Nanobody design against a Methanosarcina FilR1 middle domain protein

The target was a methanogenesis regulatory protein from Methanosarcina containing a FilR1 middle domain, and its sequence may represent just one domain.

Target sequence: MKISLIDLAFLSEKRKDLLLLLEEGPKTGDEIKTALNVNSTSIMPQIKKLKEGRLIVQDEKSAYKLSDMGEIVVEKMEPLLDTVRVFEENYDYWINHDFSAIPEHLLNRIDELGNYFMLEADLNRLFEVPEDFRKNLLESKHIKMFLSYFNPLHIELYAEIVRKEAEMSLILTKPVFDRMKNDYFEDLKMLVESKNTEVYICDKNVTLKDVVTERFCSLVLFDKKGKFDHQRLMSFDESALKWCEELFLYYKDMSRRLDKI

Starting nanobody (VHH), numbered sequentially along the chain: QVQLQESGGGLVQPGGSLRLSCAASGSTRFIFMMGWYRQVPGKERELVATIDEYGDTLFADSARGRFTISRGNAKNTVYLQMNNLKPEDTAVYYCWSLRVYRGKETTWGQGTQVTVSS

Folding the sequences together gives this model.
């Protein structure tokens, strides 16, 4: 085999960046250098290789564009690279956590988490709700939460959301519901009786926590030993918000509404 | 109110082990977390380890791999097993609890001295 398209498309960071840039449409050499912040010495050899491998062509206006084959390759390449990036950015998190509660169709779209970051516990302020999470949640007007872990530190947060009259949909797993019913009944009653809050009960054993609003999303997976380790993924990307909202709706569709307690 | 009683401190040689105990009494029903902090004179208290009501644990980097934390059967007692002790582990160790019911309330024990020296 004279040409390895795998090597051509994936081996060079500059060639990957160039192929992805050209998905936007034709670009001149100057536009490429500006967009990728590179000089001629670094990029022209890569352009030559991509032309020789027929993943790009040059049109009559001296602009470079994806070939027909290049368009197909890039269409498949982009979600693959995005998926790899999601895992690589926090590799140790992903290898140690349980994916089983994420339905297959959302796992196949894990790349849509996009640019996310891990909110790690501040060891000196472990007993406080992380400020980035608290602030973004309290500024939200449309809140959806799937709660598979009862954290009593969040009760005051839920009460504040109710006082602000934000719209909130809560899905509680059975263990979370039982704990609130037995030990935090007045707080559960406040949530169920709020006009702007819907409460649902999910009877399935679910090993994740999902929060999504119009402002942000947050995902917590249990570790492979079934432990909640307080590592929280957070994102502001629209694709991540949609992904997390679909996850919430997936569990809402199998949950029952709680109207009275 | 929660009261905390520590025990198990003492003098030990480098590389040795100690097991600290903390028993909670009083209004223990809503204790969400218990754990251990330590303090070297002139420094701020620093976290060593915590364990929540579900058994989920968190360790400071200095303790990870050498210390383990566990709860007793009734969940009102917490143990800190400290192995491979080093001189820098010398400190007063404080049991700590977080009770969460209509607000949050932290409680500290009186402290127990751990001294690691040859």
């Amino acid at each position: 085999m004279k040409i390895s398209l795998i090597d051509l498309a994936f081996l060079s960071e500059k060639r990957k960046d160039l192929l992805l840039l050209l998905e936007e449409g034709p670009k001149t050499g100057d536009e490429i250098k500006t967009a990728l912040n590179v000089n001629s010495t670094s990029i022209m050899p890569q352009i030559k290789k991509l032309k020789e491998g027929r993943l790009i062509v040059q049109d009559e206006k001296s602009a470079y564009k994806l070939s027909d084959m290049g368009e197909i390759v890039v269409e498949k390449m982009e979600p693959l690279l995005d998926t790899v990036r999601v895992f690589e950015e926090n590799y140790d998190y992903w290898i140690n956590h349980d994916f089983s509660a994420i339905p297959e169709h959302l796992l196949n779209r894990i790349d849509e988490l996009g640019n996310y970051f891990m909110l790690e516990a501040d060891l000196n302020r472990l007993f406080e709700v992380p400020e980035d999470f608290r602030k973004n949640l309290l500024e939200s007007k449309h809140i959806k939460m799937f709660l598979s872990y009862f954290n009593p530190l969040h009760i005051e947060l839920y009460a504040e959301i109710v006082r602000k009259e934000a719209e909130m949909s809560l899905i509680l797993t059975k263990p979370v519901f039982d704990r609130m019913k037995n030990d935090y009944f007045e707080d559960l009653k406040m949530l169920v009786e709020s006009k702007n809050t819907e409460v649902y009960i999910c009877d399935k054993n679910v090993t994740l926590k999902d929060v999504v609003t119009e402002r942000f999303c947050s995902l917590v997976l249990f570790d492979k030993k079934g432990k909640f380790d307080h590592q929280r993924l957070m994102s502001f990307d629209e694709s991540a918000l949609k992904w997390c909202e679909e996850l919430f709706l997936y569990y809402k569709d199998m949950s029952r509404r709680l109207d009275k307690i | 109110q929660v009261q905390l009683q520590e025990s198990g401190g003492g003098l030990v040689q480098p590389g040795g082990s100690l097991r600290l105990s903390c028993a909670a009494s009083g209004s223990t029903r809503f204790i969400f977390m218990m754990g251990w902090y330590r303090q070297v004179p002139g420094k701020e208290r620093e976290l060593v380890a915590t364990i929540d009501e579900y058994g989920d644990t968190l360790f400071a980097d200095s303790a990870r791999g050498r210390f383990t934390i566990s709860r007793g059967n009734a969940k009102n007692t917490v143990y800190l097993q400290m192995n491979n002790l080093k001189p820098e582990d010398t400190a007063v160790y404080y049991c700590w609890s977080l009770r969460v019911y209509r607000g949050k309330e932290t409680t500290w024990g009186q402290g127990t001295q751990v001294t690691v020296s040859s």

All structures and binding outcomes here are computed predictions, and none was measured in an experiment.

Mutant 1. F32M/E53R changed two binder loops. F32 in CDR1 had rested against the target's Y149, N151 and P152, while E53 in CDR2 had formed a salt bridge with target R179. Predicted binding was far weaker, and the starting design remained the current lead. The mutant could not be placed reliably on the target. Methionine gave up a flat ring, and arginine would have set a positive charge opposite R179. Either could have been responsible.

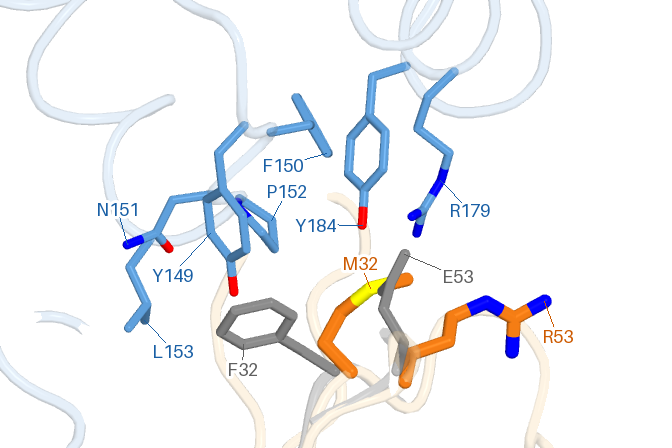
F32M/E53R laid onto the earlier design's pose near target Y149, N151, P152 and R179, with old side chains gray, new ones orange and target residues blue. Each close-up shows one of several predicted models, with close polar atoms joined by dashes; the text counts only contacts that most of the models share.

Mutant 2. G103D added an acid to CDR3, where the glycine had only grazed target E156. The mutant ranked about level with the current lead and was not kept. D103 found no lasting partner, although binder L58 picked up a contact with target H230. Position 103 probably lay too far toward the edge of the interface for this charge to matter.

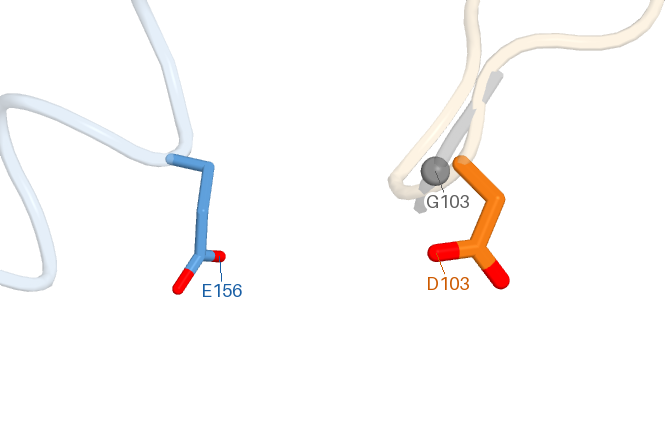
G103D beside target E156.

Mutant 3. F32W enlarged the CDR1 ring that lay against target Y149, N151 and P152. This was a better predicted binder, and it became the current lead. W32 kept those contacts, reached target L153 and formed a hydrogen bond with Y149. The indole's broader face and its NH donor plausibly suited this partly polar, partly hydrophobic patch. The gain came even though binder R29 and Y54 lost their hydrogen bonds to the target backbone at N182 and F150, respectively, and binder W96 lost touch with target F127.

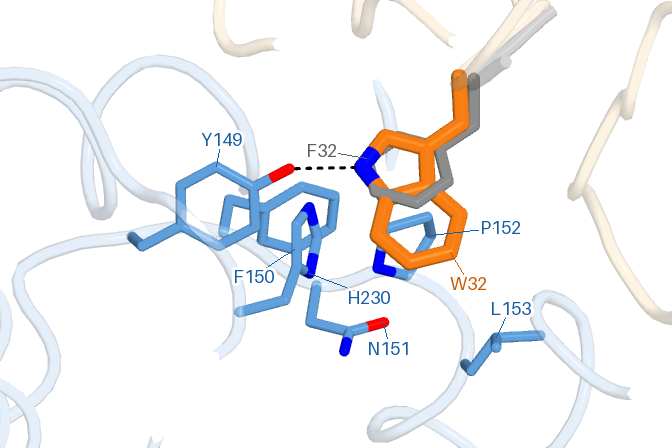
F32W with target Y149, N151, P152 and L153.

Mutant 4. R29K exchanged one base for another in CDR1, where arginine had formed a salt bridge with target D183. Predicted binding was essentially unchanged, so the current lead stayed. K29 preserved the salt bridge and also lay against D183. Either positive side chain apparently served this acid equally well.

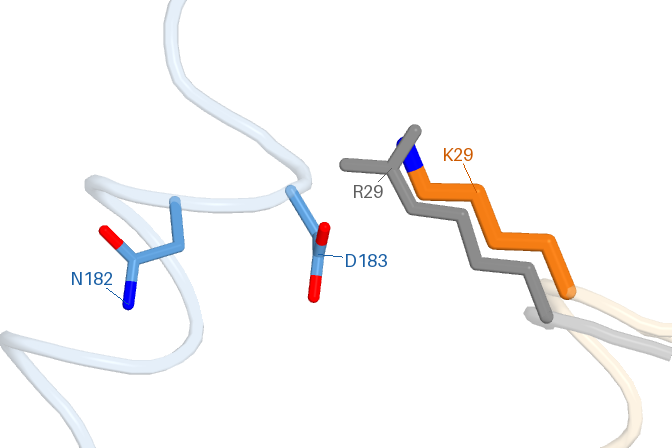
R29K near target N182 and D183.

Mutant 5. W32A/G55E paired a truncation in CDR1 with a new acid in CDR2. W32 had covered target Y149, N151, P152 and L153 and hydrogen bonded to Y149, whereas G55 had just brushed target K227. The pair was computed to be highly unfavorable and was dropped. No trustworthy binding arrangement emerged. Removing the indole would have left much of its patch uncovered, which fits the earlier gain from F32W. However, replacing a glycine can also strain a loop, so the loss could not be assigned to W32A alone.

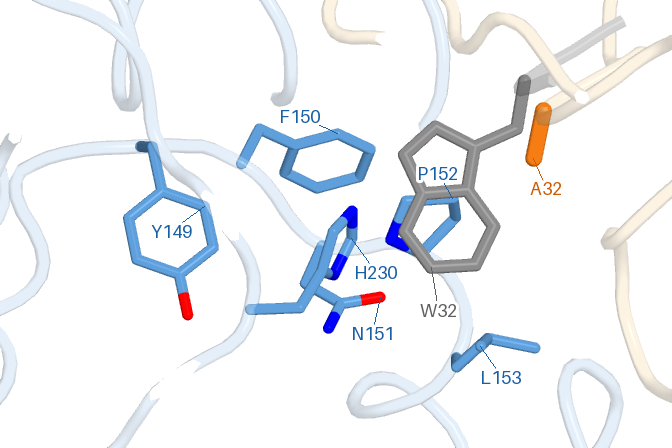
W32A, one of the two mutations, with target Y149, N151, P152 and L153.

Mutant 6. R29K/D52N combined the lysine opposite target D183 with an amide in CDR2, where D52 had touched and hydrogen bonded to target Y149. Predicted binding was stronger, and both mutations were carried forward in the current lead. K29 retained the salt bridge and N52 the hydrogen bond. Binder D56 gained a hydrogen bond to Y149 while W32 lost its own, and binder Y54 gained a backbone hydrogen bond to target K227. Because R29K alone had made little difference on the same parent, D52N was the likelier source of the gain. Removing a charge close to D56 may have eased repulsion within CDR2 and helped the loop settle around Y149.

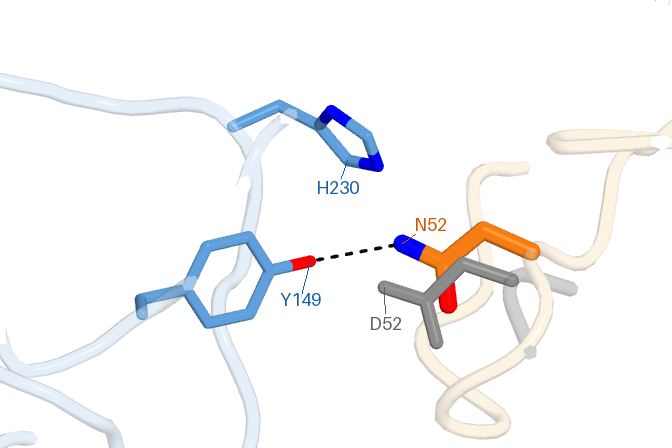
D52N, one of the two mutations, with target Y149 and H230.

Mutant 7. D56F/L58R altered two CDR2 residues. D56 had lain against target Y149 and F228, hydrogen bonding to the former and to the backbone of the latter. L58 had nestled against target L123, L126 and H230. The mutant ranked far lower and was discarded. F56 touched only F228 and could make neither hydrogen bond, while R58 kept L126 and H230 but lost L123. At target F127, binder W96 gained contact and binder K104 no longer lay against the ring. Both a hydrophobic ring in a polar site and a charge beside leucines looked mismatched, but their costs could not be separated.

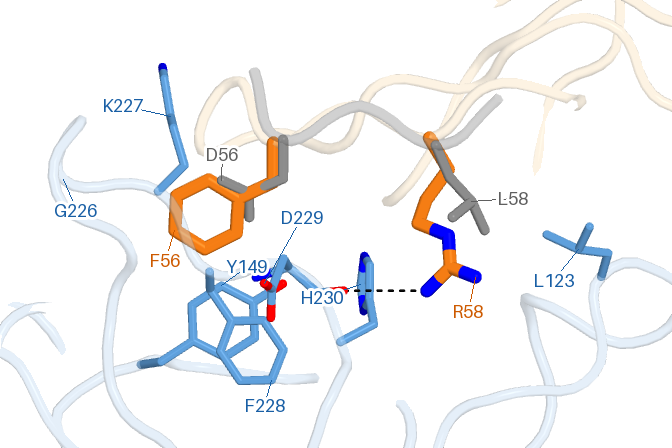
D56F/L58R with target L123, Y149, F228 and H230.

Mutant 8. L58F/Y101G put a ring in place of the CDR2 leucine touching target L123, L126 and H230, and removed the CDR3 ring lying against target Y184. The result was a poorer predicted binder, leaving the current lead in place. F58 kept the leucine's partners, but G101 hardly reached Y184. Binder framework residue L47 lost target L123, and K104 lost both its side-chain contact and its hydrogen bond with target F127, which W96 now touched. Crowding at 58 or a looser CDR3 might each have contributed.

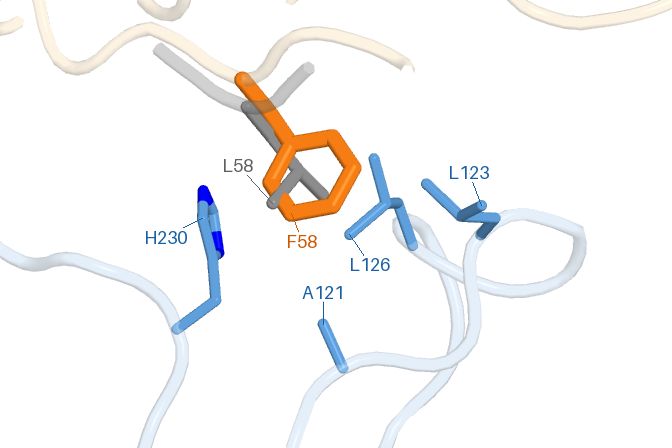
L58F, one of the two mutations, with target A121, L123, L126 and H230.

Mutant 9. Y54D replaced a CDR2 tyrosine that had leaned on target Y149, hydrogen bonded to the backbone of F150 and used its own backbone to bond with K227. Predicted binding weakened, and the mutation was not adopted. D54 kept the K227 bond and formed a salt bridge with target R179, but gave up Y149 and F150. Binder R102 also paired with target D187. The new salt bridges evidently did not compensate, perhaps because contact with Y149 mattered more or because another acid sat poorly near binder E53 and D56.

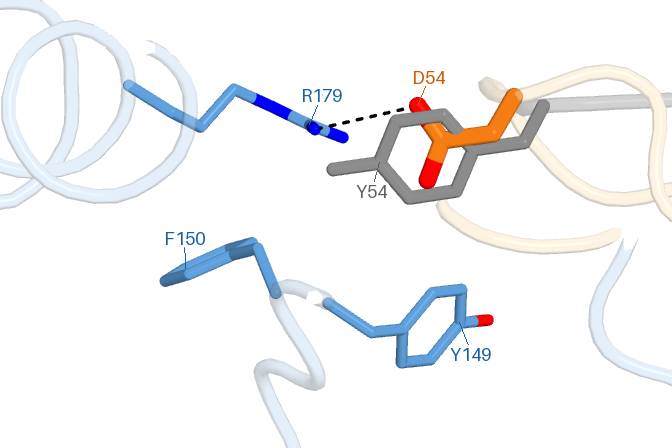
Y54D with target Y149, F150 and R179.

Mutant 10. N52Q/Y54R lengthened the amide that had hydrogen bonded to target Y149, and put a base in place of the tyrosine contacting Y149, F150 and K227. This combination ranked lower than the current lead and was set aside. Q52 hydrogen bonded to Y149 and H230. R54 still touched Y149 but bonded to the backbone of target G226 instead of F150 and K227. Binder D56 lost its Y149 hydrogen bond and its close fit against F228. Elsewhere, binder M33 replaced L47 against target L126, and R102 paired with target D187. The longer side chains may have disturbed the CDR2 network, though neither was tested alone.

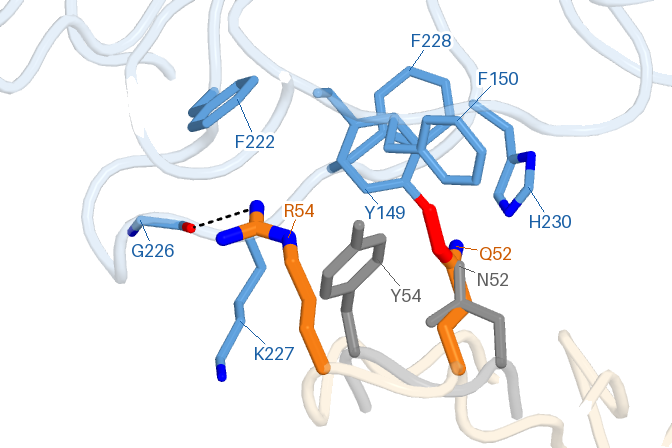
N52Q/Y54R with target Y149, F150, G226, K227, F228 and H230.

Mutant 11. F30G removed the CDR1 ring that had rested on target D183 and Y184. The change was computed to be unfavorable and was not retained. G30 made only marginal contact with Y184, the neighboring K29 lost its salt bridge to D183, and K104 no longer lay against target F127. The phenylalanine probably both covered target surface and steadied CDR1 so that the lysine could reach its partner.

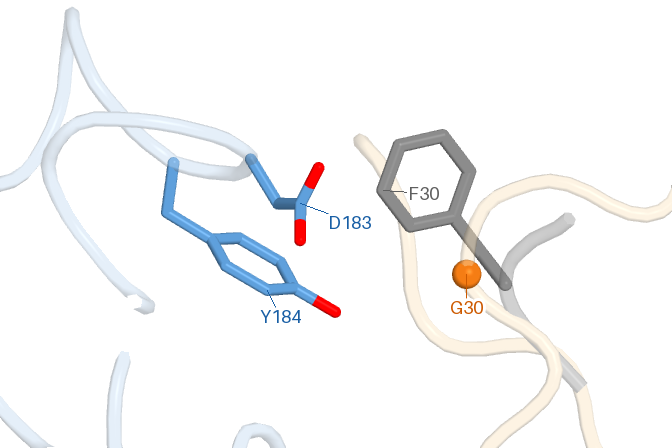
F30G with target D183 and Y184.

Mutant 12. L58F was made alone, at the CDR2 leucine adjoining target L123, L126 and H230. Predicted binding was weaker, so the current lead kept its leucine. F58 held all those contacts and added target A121. Binder M33, Y54 and W96 gained contacts with target L126, F150 and F127, respectively, while L47 lost L126 and K104 slipped off the F127 ring. The extra contacts did not amount to a better fit, possibly because the ring displaced its neighbors. This mutation could have accounted for the decline in mutant 8 without any cost from Y101G.

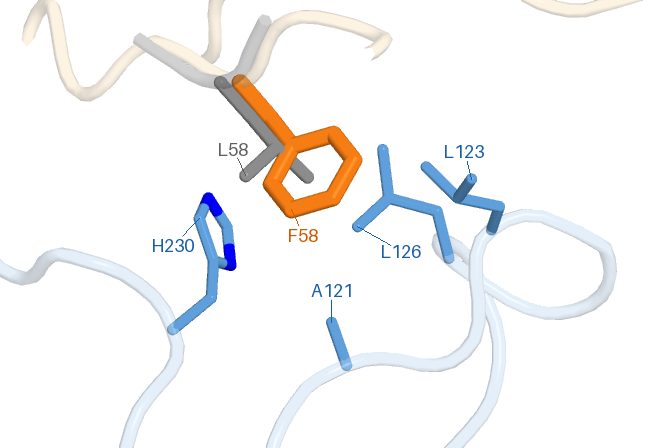
L58F with target A121, L123, L126 and H230.

Mutant 13. T50I/L98F added hydrophobic bulk at two positions. T50 in CDR2 had only skimmed target L126, and L98 in CDR3 had sat against target F127. The mutant was a far poorer predicted binder and went no further. I50 made firm contact with L126, F98 touched F127 and L153, and W96 reached F127, while L47 lost L126 and K104 lost its fit against F127. These contacts did not explain so large a drop. Overfilling was one possibility, and either mutation could have caused it.

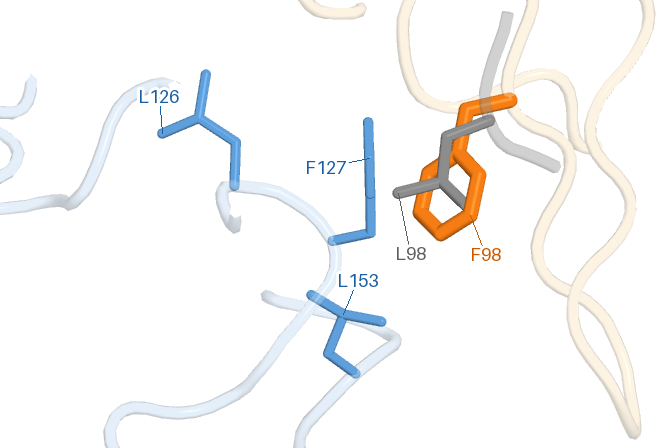
L98F, one of the two mutations, with target L126, F127 and L153.

Mutant 14. Y54N placed a small neutral amide at the CDR2 position where tyrosine had engaged target Y149, F150 and K227. Its ranking hardly differed from that of the current lead, which was retained. N54 stayed against Y149 and kept the backbone bond to K227, although the F150 bond and K104's side-chain contact with target F127 disappeared. The ring and the F150 bond therefore seemed dispensable. Together with mutants 9 and 10, this suggested that a neutral residue preserving both the Y149 and K227 contacts suited the position.

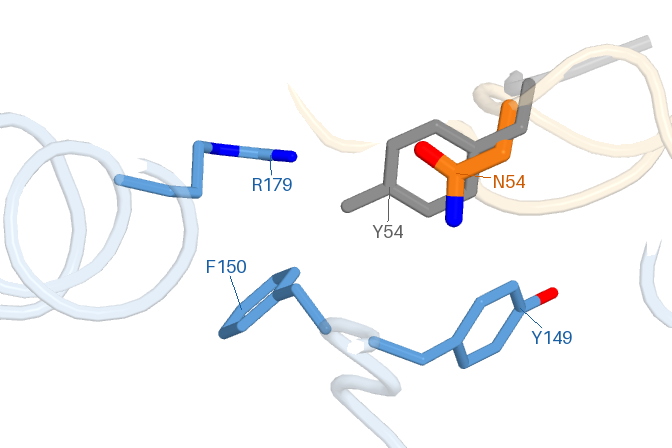
Y54N with target Y149, F150 and R179.

Mutant 15. Y101Q replaced the CDR3 tyrosine lying against target Y184 with a flexible amide. The mutation was computed to be roughly neutral and was not carried forward. Q101 scarcely met Y184, and binder W96 gained contact with target F127. The ring at 101 apparently contributed little, consistent with L58F being the main liability in mutant 8.

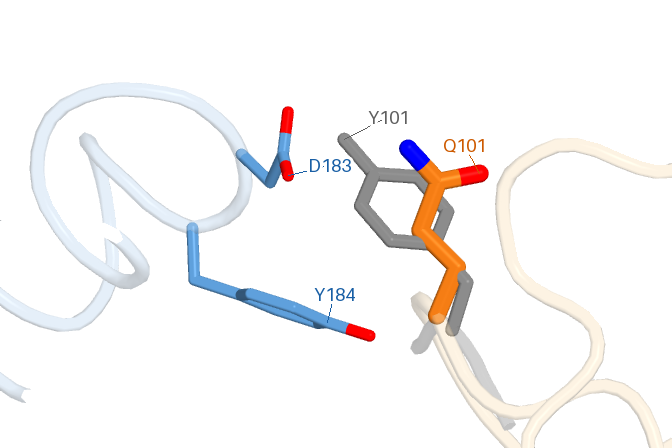
Y101Q with target D183 and Y184.

The best design overall was mutant 6, carrying R29K/F32W/D52N relative to the start. Its predicted binding was far stronger than that of the starting nanobody, and its modelled interface was moderately confident.

Final sequence: QVQLQESGGGLVQPGGSLRLSCAASGSTKFIWMMGWYRQVPGKERELVATINEYGDTLFADSARGRFTISRGNAKNTVYLQMNNLKPEDTAVYYCWSLRVYRGKETTWGQGTQVTVSS

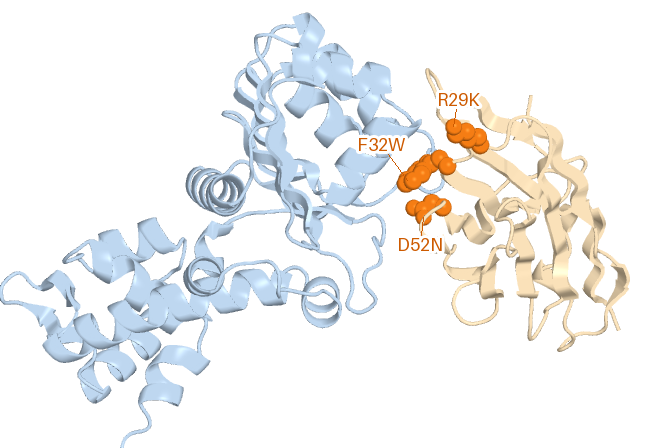
The whole final complex, with the target pale blue, the binder pale orange and the side chains that differ from the start shown as orange spheres.

The predictions favored a binder organized around target Y149, with a broad aromatic, W32, covering Y149, N151, P152 and L153, and with neutral N52 and acidic D56 hydrogen bonding to Y149. D56 also engaged target F228, and a neutral tyrosine or asparagine fitted at 54. On the D183 and Y184 side, they favored a ring at binder position 30 and accepted either lysine or arginine at 29. Leucine at 58, alongside L47, suited target L123 and L126. Binder E53 paired with target R179, while L98, V100 and K104 covered the F127, P152 and L153 surface, though none of these binder residues was varied alone. Positions 101 and 103 tolerated glutamine and aspartate, respectively.

The predictions argued against glycine at 30, aspartate at 54 and phenylalanine at 58. Evidence from paired mutations only also cautioned against shrinking 32, reversing the charge at 53, lengthening 52, adding an acid at 55, removing the polar group at 56, placing arginine at 54 or 58, and adding bulk at 50 and 98. Extra contacts or salt bridges did not improve predicted binding when they came with the loss of the existing fit around Y149 or the target's leucines.